Designing an antibody against a TraR/DksA zinc finger protein

The starting design is an antibody Fv, a pair of heavy-chain and light-chain variable domains, set against a mostly helical surface of a TraR/DksA C4-type zinc finger protein from Dasania. Every structure and binding outcome here is a computational prediction, and none comes from an assay.

Target: MMNTQDKNKLIKQIEQRVIFLKQELLANDSLSVKKQIQSDDSSANLDLTIGAPVDETVYAGHRKELAELVKSFEWLNSEDAGYCELCGNTIPVARLEVVPHSRSCIECAAKQH

Starting design: VH: QVQLVQSGAELKKPGSSVKVSCKASGYTFTDDSINWVKQAPGQGLEWIGRIDLSYGKTHYNQDFKDKATLTVDKSTNTAYMELSSLRSEDTAVYYCARSVELIISDWGQGTLVTVSS VL: DIQMTQSPSTLSASVGDRVTITCKASENIYKFLSWYQQKPGKAPKLLIYGASTLQTGVPSRFSGSGSGTDFTLTISSLQPDDFATYYCGQDYQKTWTFGQGTKVEVK

Computed backbone of the complex, before any changes:
Amino acid sequence: MMNTQDKNKLIKQIEQRVIFLKQELLANDSLSVKKQIQSDDSSANLDLTIGAPVDETVYAGHRKELAELVKSFEWLNSEDAGYCELCGNTIPVARLEVVPHSRSCIECAAKQH
Amino acid sequence: QVQLVQSGAELKKPGSSVKVSCKASGYTFTDDSINWVKQAPGQGLEWIGRIDLSYGKTHYNQDFKDKATLTVDKSTNTAYMELSSLRSEDTAVYYCARSVELIISDWGQGTLVTVSS
Amino acid sequence: DIQMTQSPSTLSASVGDRVTITCKASENIYKFLSWYQQKPGKAPKLLIYGASTLQTGVPSRFSGSGSGTDFTLTISSLQPDDFATYYCGQDYQKTWTFGQGTKVEVK
Repeated sequence: MMNTQDKNKLIKQIEQRVIFLKQELLANDSLSVKKQIQSDDSSANLDLTIGAPVDETVYAGHRKELAELVKSFEWLNSEDAGYCELCGNTIPVARLEVVPHSRSCIECAAKQH
Repeated sequence: QVQLVQSGAELKKPGSSVKVSCKASGYTFTDDSINWVKQAPGQGLEWIGRIDLSYGKTHYNQDFKDKATLTVDKSTNTAYMELSSLRSEDTAVYYCARSVELIISDWGQGTLVTVSS
Repeated sequence: DIQMTQSPSTLSASVGDRVTITCKASENIYKFLSWYQQKPGKAPKLLIYGASTLQTGVPSRFSGSGSGTDFTLTISSLQPDDFATYYCGQDYQKTWTFGQGTKVEVK
């Protein structure tokens, strides 16, 4: 069972990430940035047109990550915290610190592709 | 920018129903939601419920589940709230408000519904 | 449902004052709290979400703090435009709840 200190650290990390993703979703005008990256035409320019719709691909990625983080948040507050959802083995805290949106051990995650 | 424009004020008799519209203009993602909020005269804000603009999934404040019905017409980006069996305590300004991942960010101008004999 | 309790209900202040409004949740809502400003006859306006993140366009004299059950909205130096009613609201659960409001009025 995950100790209280590690659990609280992960919960804070997820909180911060969730708030950041919500900030990105709320500021959809900033995701449709009007700026062109000026690199003297020597690099890829991100051409962001004024009044363009919100980038559906970026929004979908943020919403998907947010949904998984919410599930991990609920899992960390449950009796199942720290146990792989697929096999029941303990997941190292170090893995959860890198991929807080995952509730699977590295072996089970690799099988899911 | 998202703008929410609500239908005009309504004067209703007790026992009747009213349907308030909330048209979203501009660009709205399919996962955005429209919330409805009641504010009785001189009172605070009371959340009624939320409807997802994509598939019409609803969540209700239990106090309003038998009073309010939330629907959406995707073809016009318009959300509706119907209040049934109106009583004098239903007199209020009703707001629609857009939320993104549950954060209520943009509000309509409000619709006054007055219920009197 | 999670209940949100604001204090004070009414606050009298002068331009230039530091104003502090508190909001208490009946359960742990982590940082999933927003603050709204409402002027008479107008719709509410989002000021702060995630307990402390300022919405775009909100003056920096507004700040929010807190986590868990206890939250604070602070106006560092009250301006004439800031006389209004302020509401907190939680978005931790799928069912939203608002505080009862705090009216900030001229002393």

Numbering is sequential along each chain. Heavy-chain CDR-H1 sits by target Tyr59 and Arg63, and CDR-H3 lies against target Lys22, Leu25, Leu26 and Leu66. Light-chain CDR-L1 covers target Ile11, Glu15, Val18, Ile19, Phe73 and Asn77. Each round makes one change to the incumbent, the best design so far, and is judged against it.

Round 1. What is the predicted effect of heavy-chain Tyr27Phe on binding?

Result: Neutral; predicted binding is essentially unaltered. Neither ring at this CDR-H1 position contacts the target steadily, so the hydroxyl seems dispensable. Light-chain Tyr92 loses its packing on target Phe73 at no evident cost. The starting design remains the incumbent.

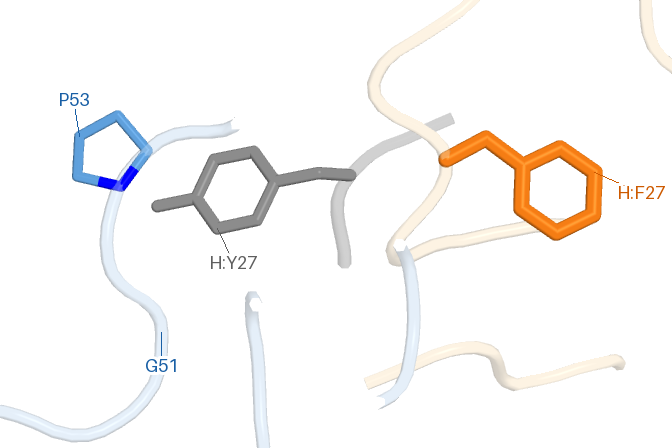
Heavy-chain Tyr27Phe near target Gly51 and Pro53, with the old side chain gray, the new one orange and target residues blue. Each close-up shows one of several predicted models, with close polar atoms joined by dashes; the description keeps to bonds found in a majority of the models.

Round 2. With heavy-chain Ile103Leu, is modelled binding tightened or loosened?

Result: Greatly tightened, by the look of it. In CDR-H3, isoleucine packs against target Lys22 and Leu26, while leucine keeps only Lys22. Heavy-chain Phe29 leaves target Tyr59, heavy-chain Val100 leaves target Leu25, and target Arg63 loses its salt bridge with heavy-chain Asp31 while nearing the like-charged heavy-chain Arg98. These contacts do not explain the gain; perhaps leucine, branching farther from the backbone, suits the loop better. This variant becomes the incumbent.

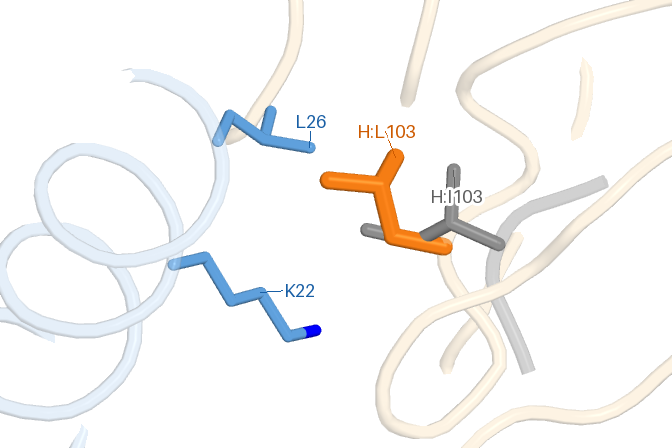
Heavy-chain Ile103Leu with target Lys22 and Leu26.

Round 3. How does predicted binding shift, if at all, with heavy-chain Glu101Ala?

Result: It shifts downward. Alanine keeps this CDR-H3 position's packing on target Leu66, but the backbone hydrogen bond to target Lys22 goes, and heavy-chain Val100 returning to target Leu25 does not compensate. A long acidic side chain may suit a site near target Lys22 and Arg63. Glutamate stays.

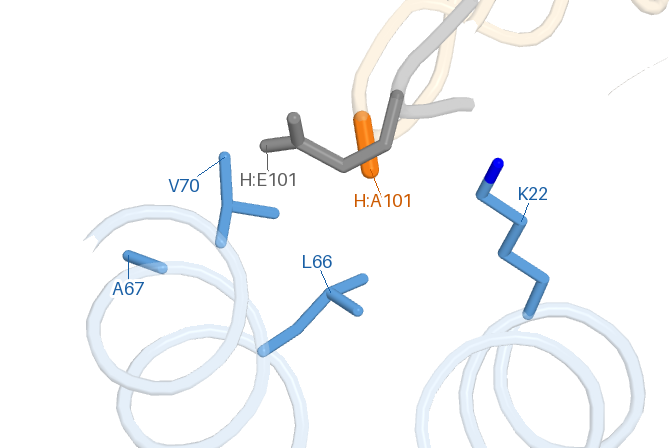
Heavy-chain Glu101Ala with target Lys22, Leu66, Ala67 and Val70.

Round 4. Does the light-chain Tyr30Glu variant gain or lose predicted affinity?

Result: It loses a great deal. The CDR-L1 tyrosine packs on target Ile11 and Phe73 and hydrogen-bonds to target Asn77. Glutamate keeps only Phe73 and puts a negative charge beside target Glu15, so lost packing and repulsion probably both contribute. The change is dropped.

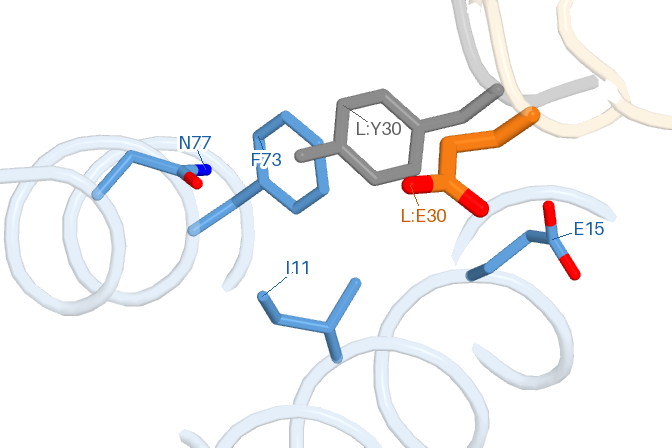
Light-chain Tyr30Glu with target Ile11, Glu15, Phe73 and Asn77.

Round 5. What is heavy-chain Leu102Pro expected to do to binding?

Result: Likely diminish it. Leucine has no lasting target contact, and proline only grazes target Lys22. Heavy-chain Val100 gains target Leu25, but heavy-chain Glu101 comes off target Leu66, suggesting that proline's rigid backbone reshapes CDR-H3. The incumbent stands.

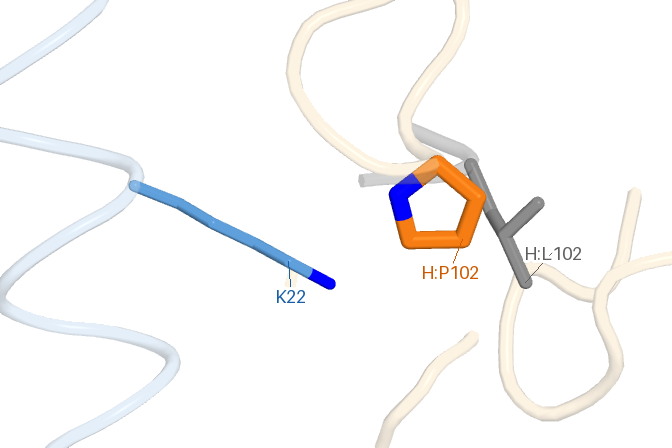
Heavy-chain Leu102Pro with target Lys22.

Round 6. How would you characterise the modelled effect of heavy-chain Leu103Phe?

Result: Strongly unfavourable; predicted binding suffers. Phenylalanine keeps target Lys22 and reaches Leu26, while heavy-chain Glu101 adds target Ala67 and light-chain Lys31 adds target Ile19. The extra contacts do not account for the loss. Since leucine also beats isoleucine here, shape probably matters more than reach. Leucine is kept.

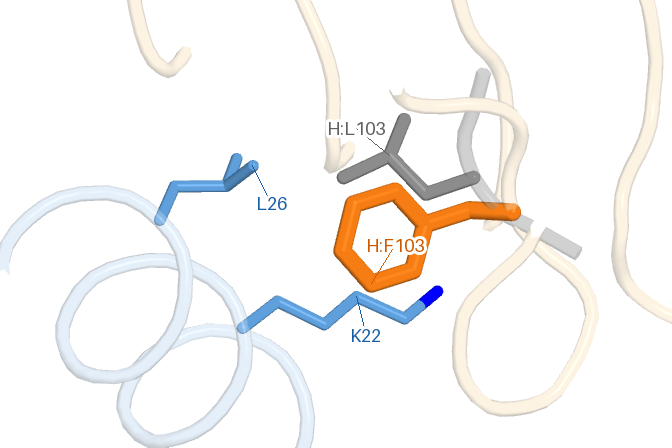
Heavy-chain Leu103Phe with target Lys22 and Leu26.

Round 7. Does light-chain Thr53Ile tighten or loosen predicted binding?

Result: Seemingly neither. The CDR-L2 threonine rests on target Gln23. Isoleucine keeps that contact and adds target Ile19, which light-chain Phe32 now touches too. The added hydrophobic packing brings no clear benefit, and the change is not adopted.

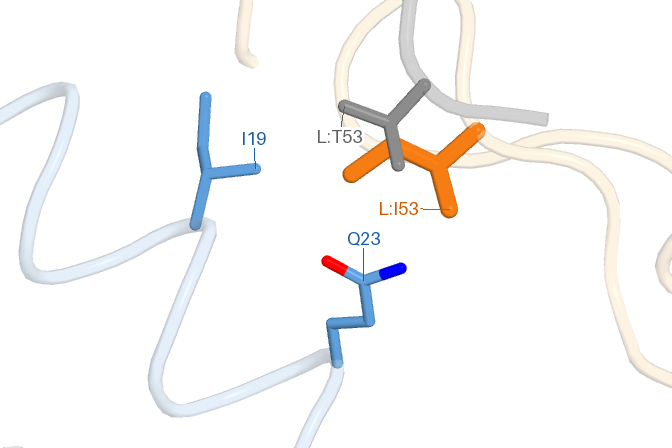
Light-chain Thr53Ile with target Ile19 and Gln23.

Round 8. Which way, if any, does computed binding shift with light-chain Phe32Gln?

Result: It shifts downward. The CDR-L1 phenylalanine packs against target Glu15, Val18 and Phe73. Glutamine keeps Phe73 and hydrogen-bonds to Glu15 but gives up Val18, while light-chain Tyr30 gains packing on target Glu15 and Asn77. A polar bond seems a poor trade for a ring on this hydrophobic patch. Phenylalanine stays.

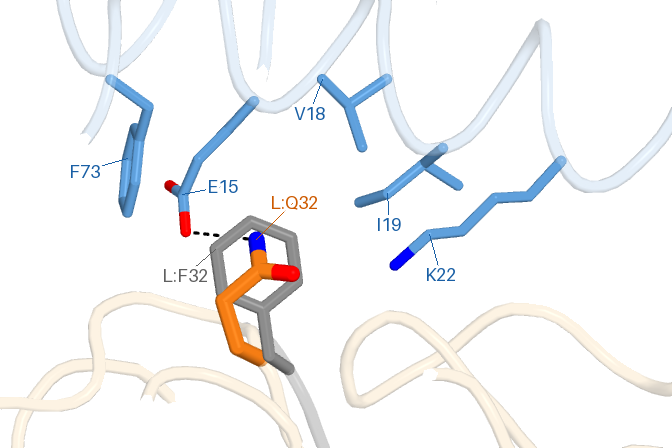
Light-chain Phe32Gln with target Glu15, Val18, Ile19, Lys22 and Phe73.

Round 9. Is the light-chain Lys31Tyr variant predicted to gain or lose affinity?

Result: It loses heavily in the prediction. The CDR-L1 lysine packs on target Glu15 and makes a backbone hydrogen bond with it. With tyrosine, no reliable bound arrangement emerges, so the cause is uncertain; a flexible, positive side chain may suit this acidic neighbour better. The incumbent holds.

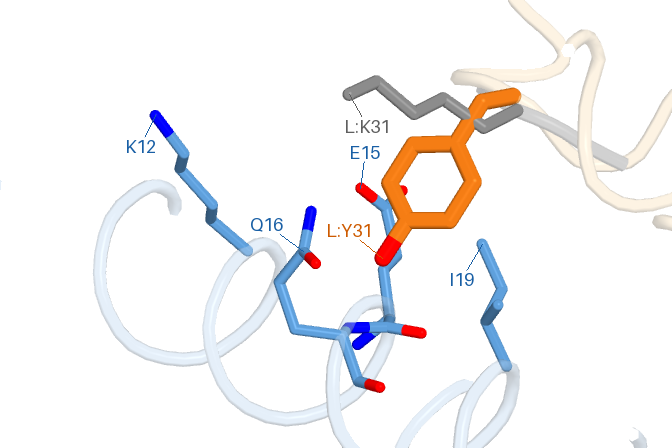
Light-chain Lys31Tyr with target Lys12, Glu15, Gln16 and Ile19.

Round 10. What is light-chain Tyr30Pro likely to do to modelled binding?

Result: Likely diminish it sharply. Proline packs on target Glu15 in place of Ile11, Phe73 and Asn77. Heavy-chain Gln1 and Glu101 pick up target Val33 and Ala67 respectively, to no avail. Both replacements tried here lose Ile11 and Asn77, which points to the value of tyrosine's ring and hydroxyl. Tyrosine stays.

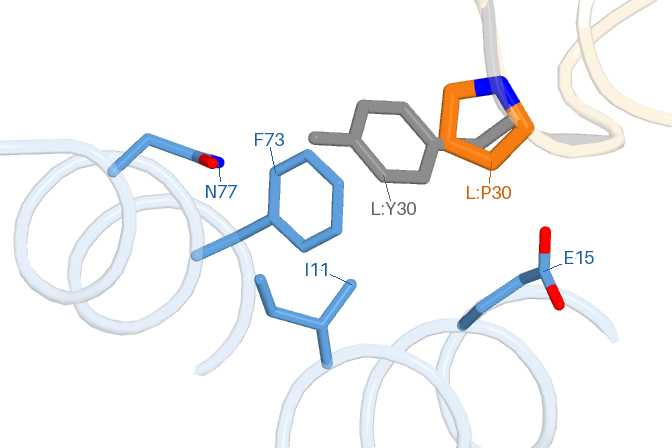
Light-chain Tyr30Pro with target Ile11, Glu15, Phe73 and Asn77.

Round 11. What effect is light-chain Asp91Gly predicted to have on binding?

Result: Very unfavourable; modelled binding suffers. The CDR-L3 aspartate forms a salt bridge with target Lys22, which glycine cannot make, and the variant cannot be placed on the target with confidence. The charge pair is plausibly an anchor, though glycine may also loosen the loop. The change is discarded.

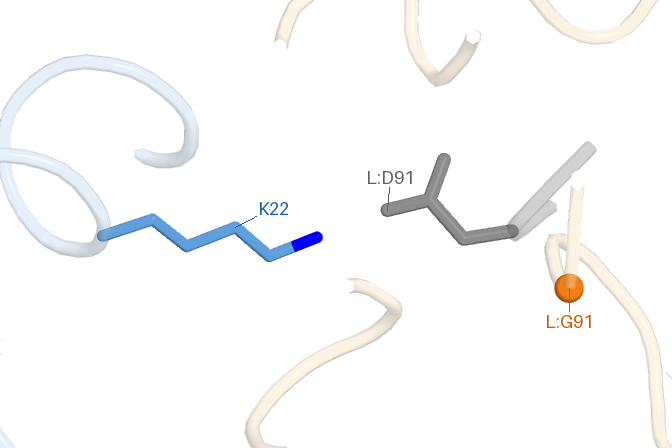
Light-chain Asp91Gly, laid onto the incumbent's pose, with target Lys22.

Round 12. With light-chain Gly50Tyr, is computed binding tighter or looser?

Result: Much looser, by the look of it. The CDR-L2 glycine just brushes target Ile19, and the tyrosine variant finds no dependable binding position. There may simply be no room for a ring so close to the helix. Glycine is retained.

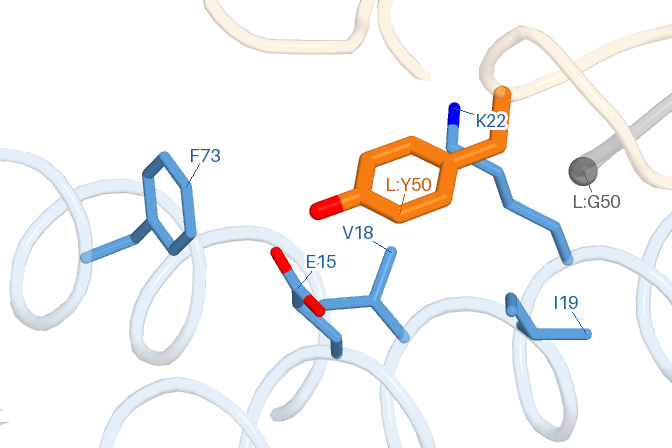
Light-chain Gly50Tyr with target Glu15, Val18, Ile19, Lys22 and Phe73.

Round 13. How, if at all, does heavy-chain Asp32Phe shift predicted binding?

Result: It shifts upward. The CDR-H1 aspartate forms a salt bridge with target Arg63, whereas phenylalanine packs on both Arg63 and Tyr59. Heavy-chain Asp31 regains its bridge to Arg63, and heavy-chain Arg98 no longer sits close to that like charge. The ring seems to add packing while its neighbour takes over the charge pairing. This variant, which also carries heavy-chain Leu103, becomes the incumbent.

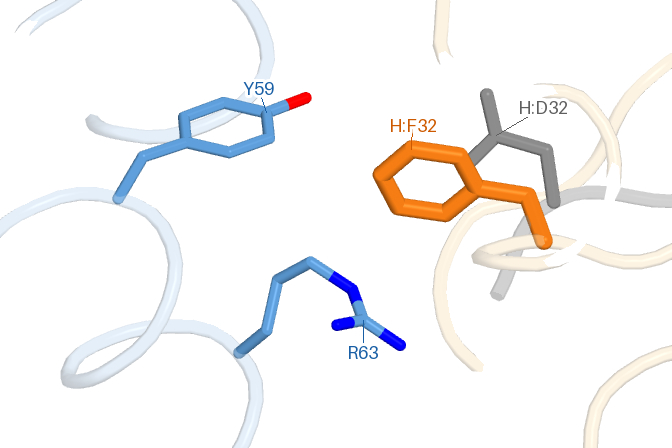
Heavy-chain Asp32Phe with target Tyr59 and Arg63.

Round 14. Does heavy-chain Asp31His gain or lose computed affinity?

Result: It loses predicted affinity. The CDR-H1 aspartate meets target Arg63 through packing, a backbone hydrogen bond and a salt bridge; histidine keeps only the packing. Heavy-chain Phe32 also leaves Arg63, heavy-chain Val2 leaves target Asp29, and heavy-chain Glu101 loses its bond to target Lys22, though heavy-chain Val100 gains target Leu26. Arg63 appears to need an acidic partner. Aspartate stays.

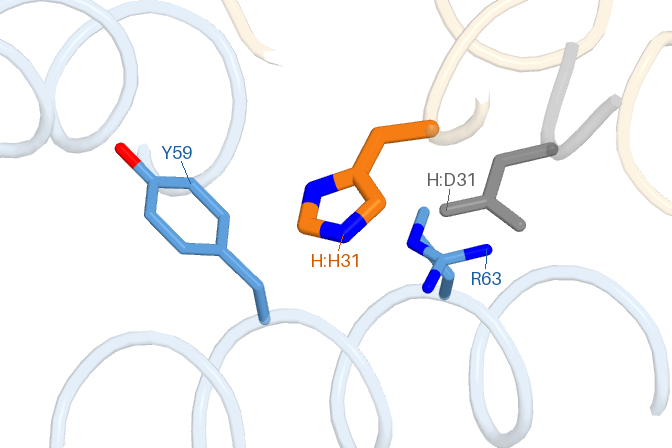
Heavy-chain Asp31His with target Tyr59 and Arg63.

Round 15. What is heavy-chain Ser54Ala expected to do to binding?

Result: Likely nothing. Both small residues in CDR-H2 merely skim target Arg63. The backbone hydrogen bond between heavy-chain Glu101 and target Lys22 disappears without a clear penalty, so that bond alone probably does not explain the earlier losses. The incumbent is unchanged.

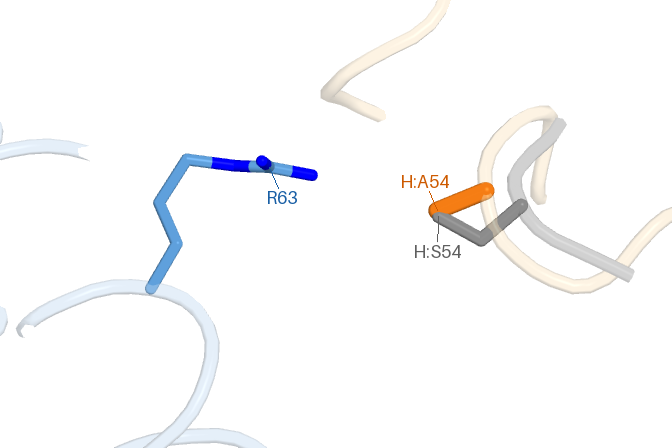
Heavy-chain Ser54Ala with target Arg63.

Round 16. How would you describe the predicted effect of heavy-chain Lys57Glu?

Result: Neutral; modelled binding is about the same. Neither side chain at this CDR-H2 position holds a contact with the target, which presumably makes the charge reversal harmless. It is not carried forward.

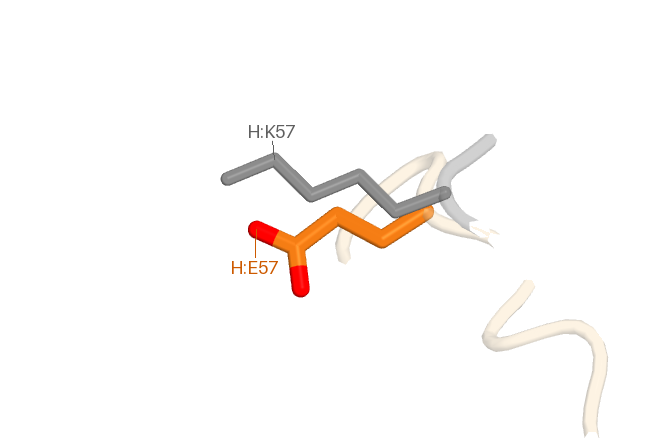
Heavy-chain Lys57Glu, with no target residue near enough to draw.

Round 17. With light-chain Lys31Glu, is predicted binding tightened or loosened?

Result: Loosened, by the look of it. Glutamate keeps the packing and backbone hydrogen bond with target Glu15 and adds a salt bridge to target Lys12, but it sets like charges together at Glu15. Heavy-chain Glu101 again loses its bond to target Lys22. Repulsion may outweigh the new bridge, and both replacements here fit a preference for positive charge. Lysine stays.

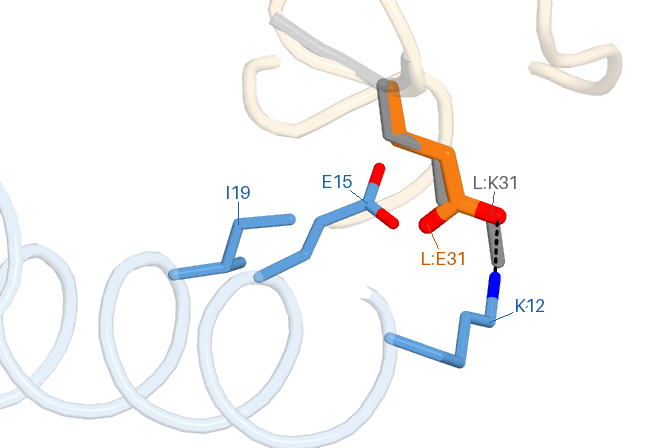
Light-chain Lys31Glu with target Lys12, Glu15 and Ile19.

The best design is the round 13 variant, carrying heavy-chain Ile103Leu and Asp32Phe. It is predicted to bind far better than the start, with moderate confidence in its modelled interface.

Final design: VH: QVQLVQSGAELKKPGSSVKVSCKASGYTFTDFSINWVKQAPGQGLEWIGRIDLSYGKTHYNQDFKDKATLTVDKSTNTAYMELSSLRSEDTAVYYCARSVELLISDWGQGTLVTVSS VL: DIQMTQSPSTLSASVGDRVTITCKASENIYKFLSWYQQKPGKAPKLLIYGASTLQTGVPSRFSGSGSGTDFTLTISSLQPDDFATYYCGQDYQKTWTFGQGTKVEVK

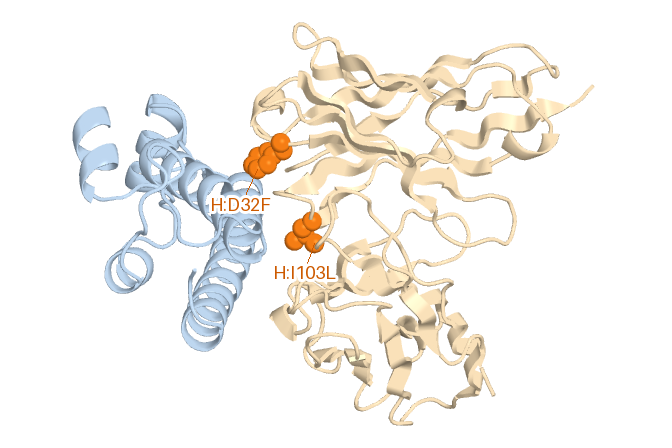
The final complex, with the target pale blue, the binder pale orange and the changed side chains as orange spheres.

On the light-chain side, the predictions favor aromatic Tyr30 and Phe32 over the target's Ile11, Val18 and Phe73 patch, Lys31 beside target Glu15, acidic Asp91 against target Lys22, and tiny Gly50 by target Ile19. On the heavy-chain side, they favor acidic Asp31 and aromatic Phe32 at target Arg63 and Tyr59, glutamate over alanine at 101, and leucine over isoleucine or phenylalanine at 103. They disfavor acids beside target Glu15, rings at light-chain 31 and 50, and proline at light-chain 30 or heavy-chain 102. The changes tried at heavy-chain 27, 54 and 57 and light-chain 53 make little predicted difference, and extra contacts alone are no guide to a better design.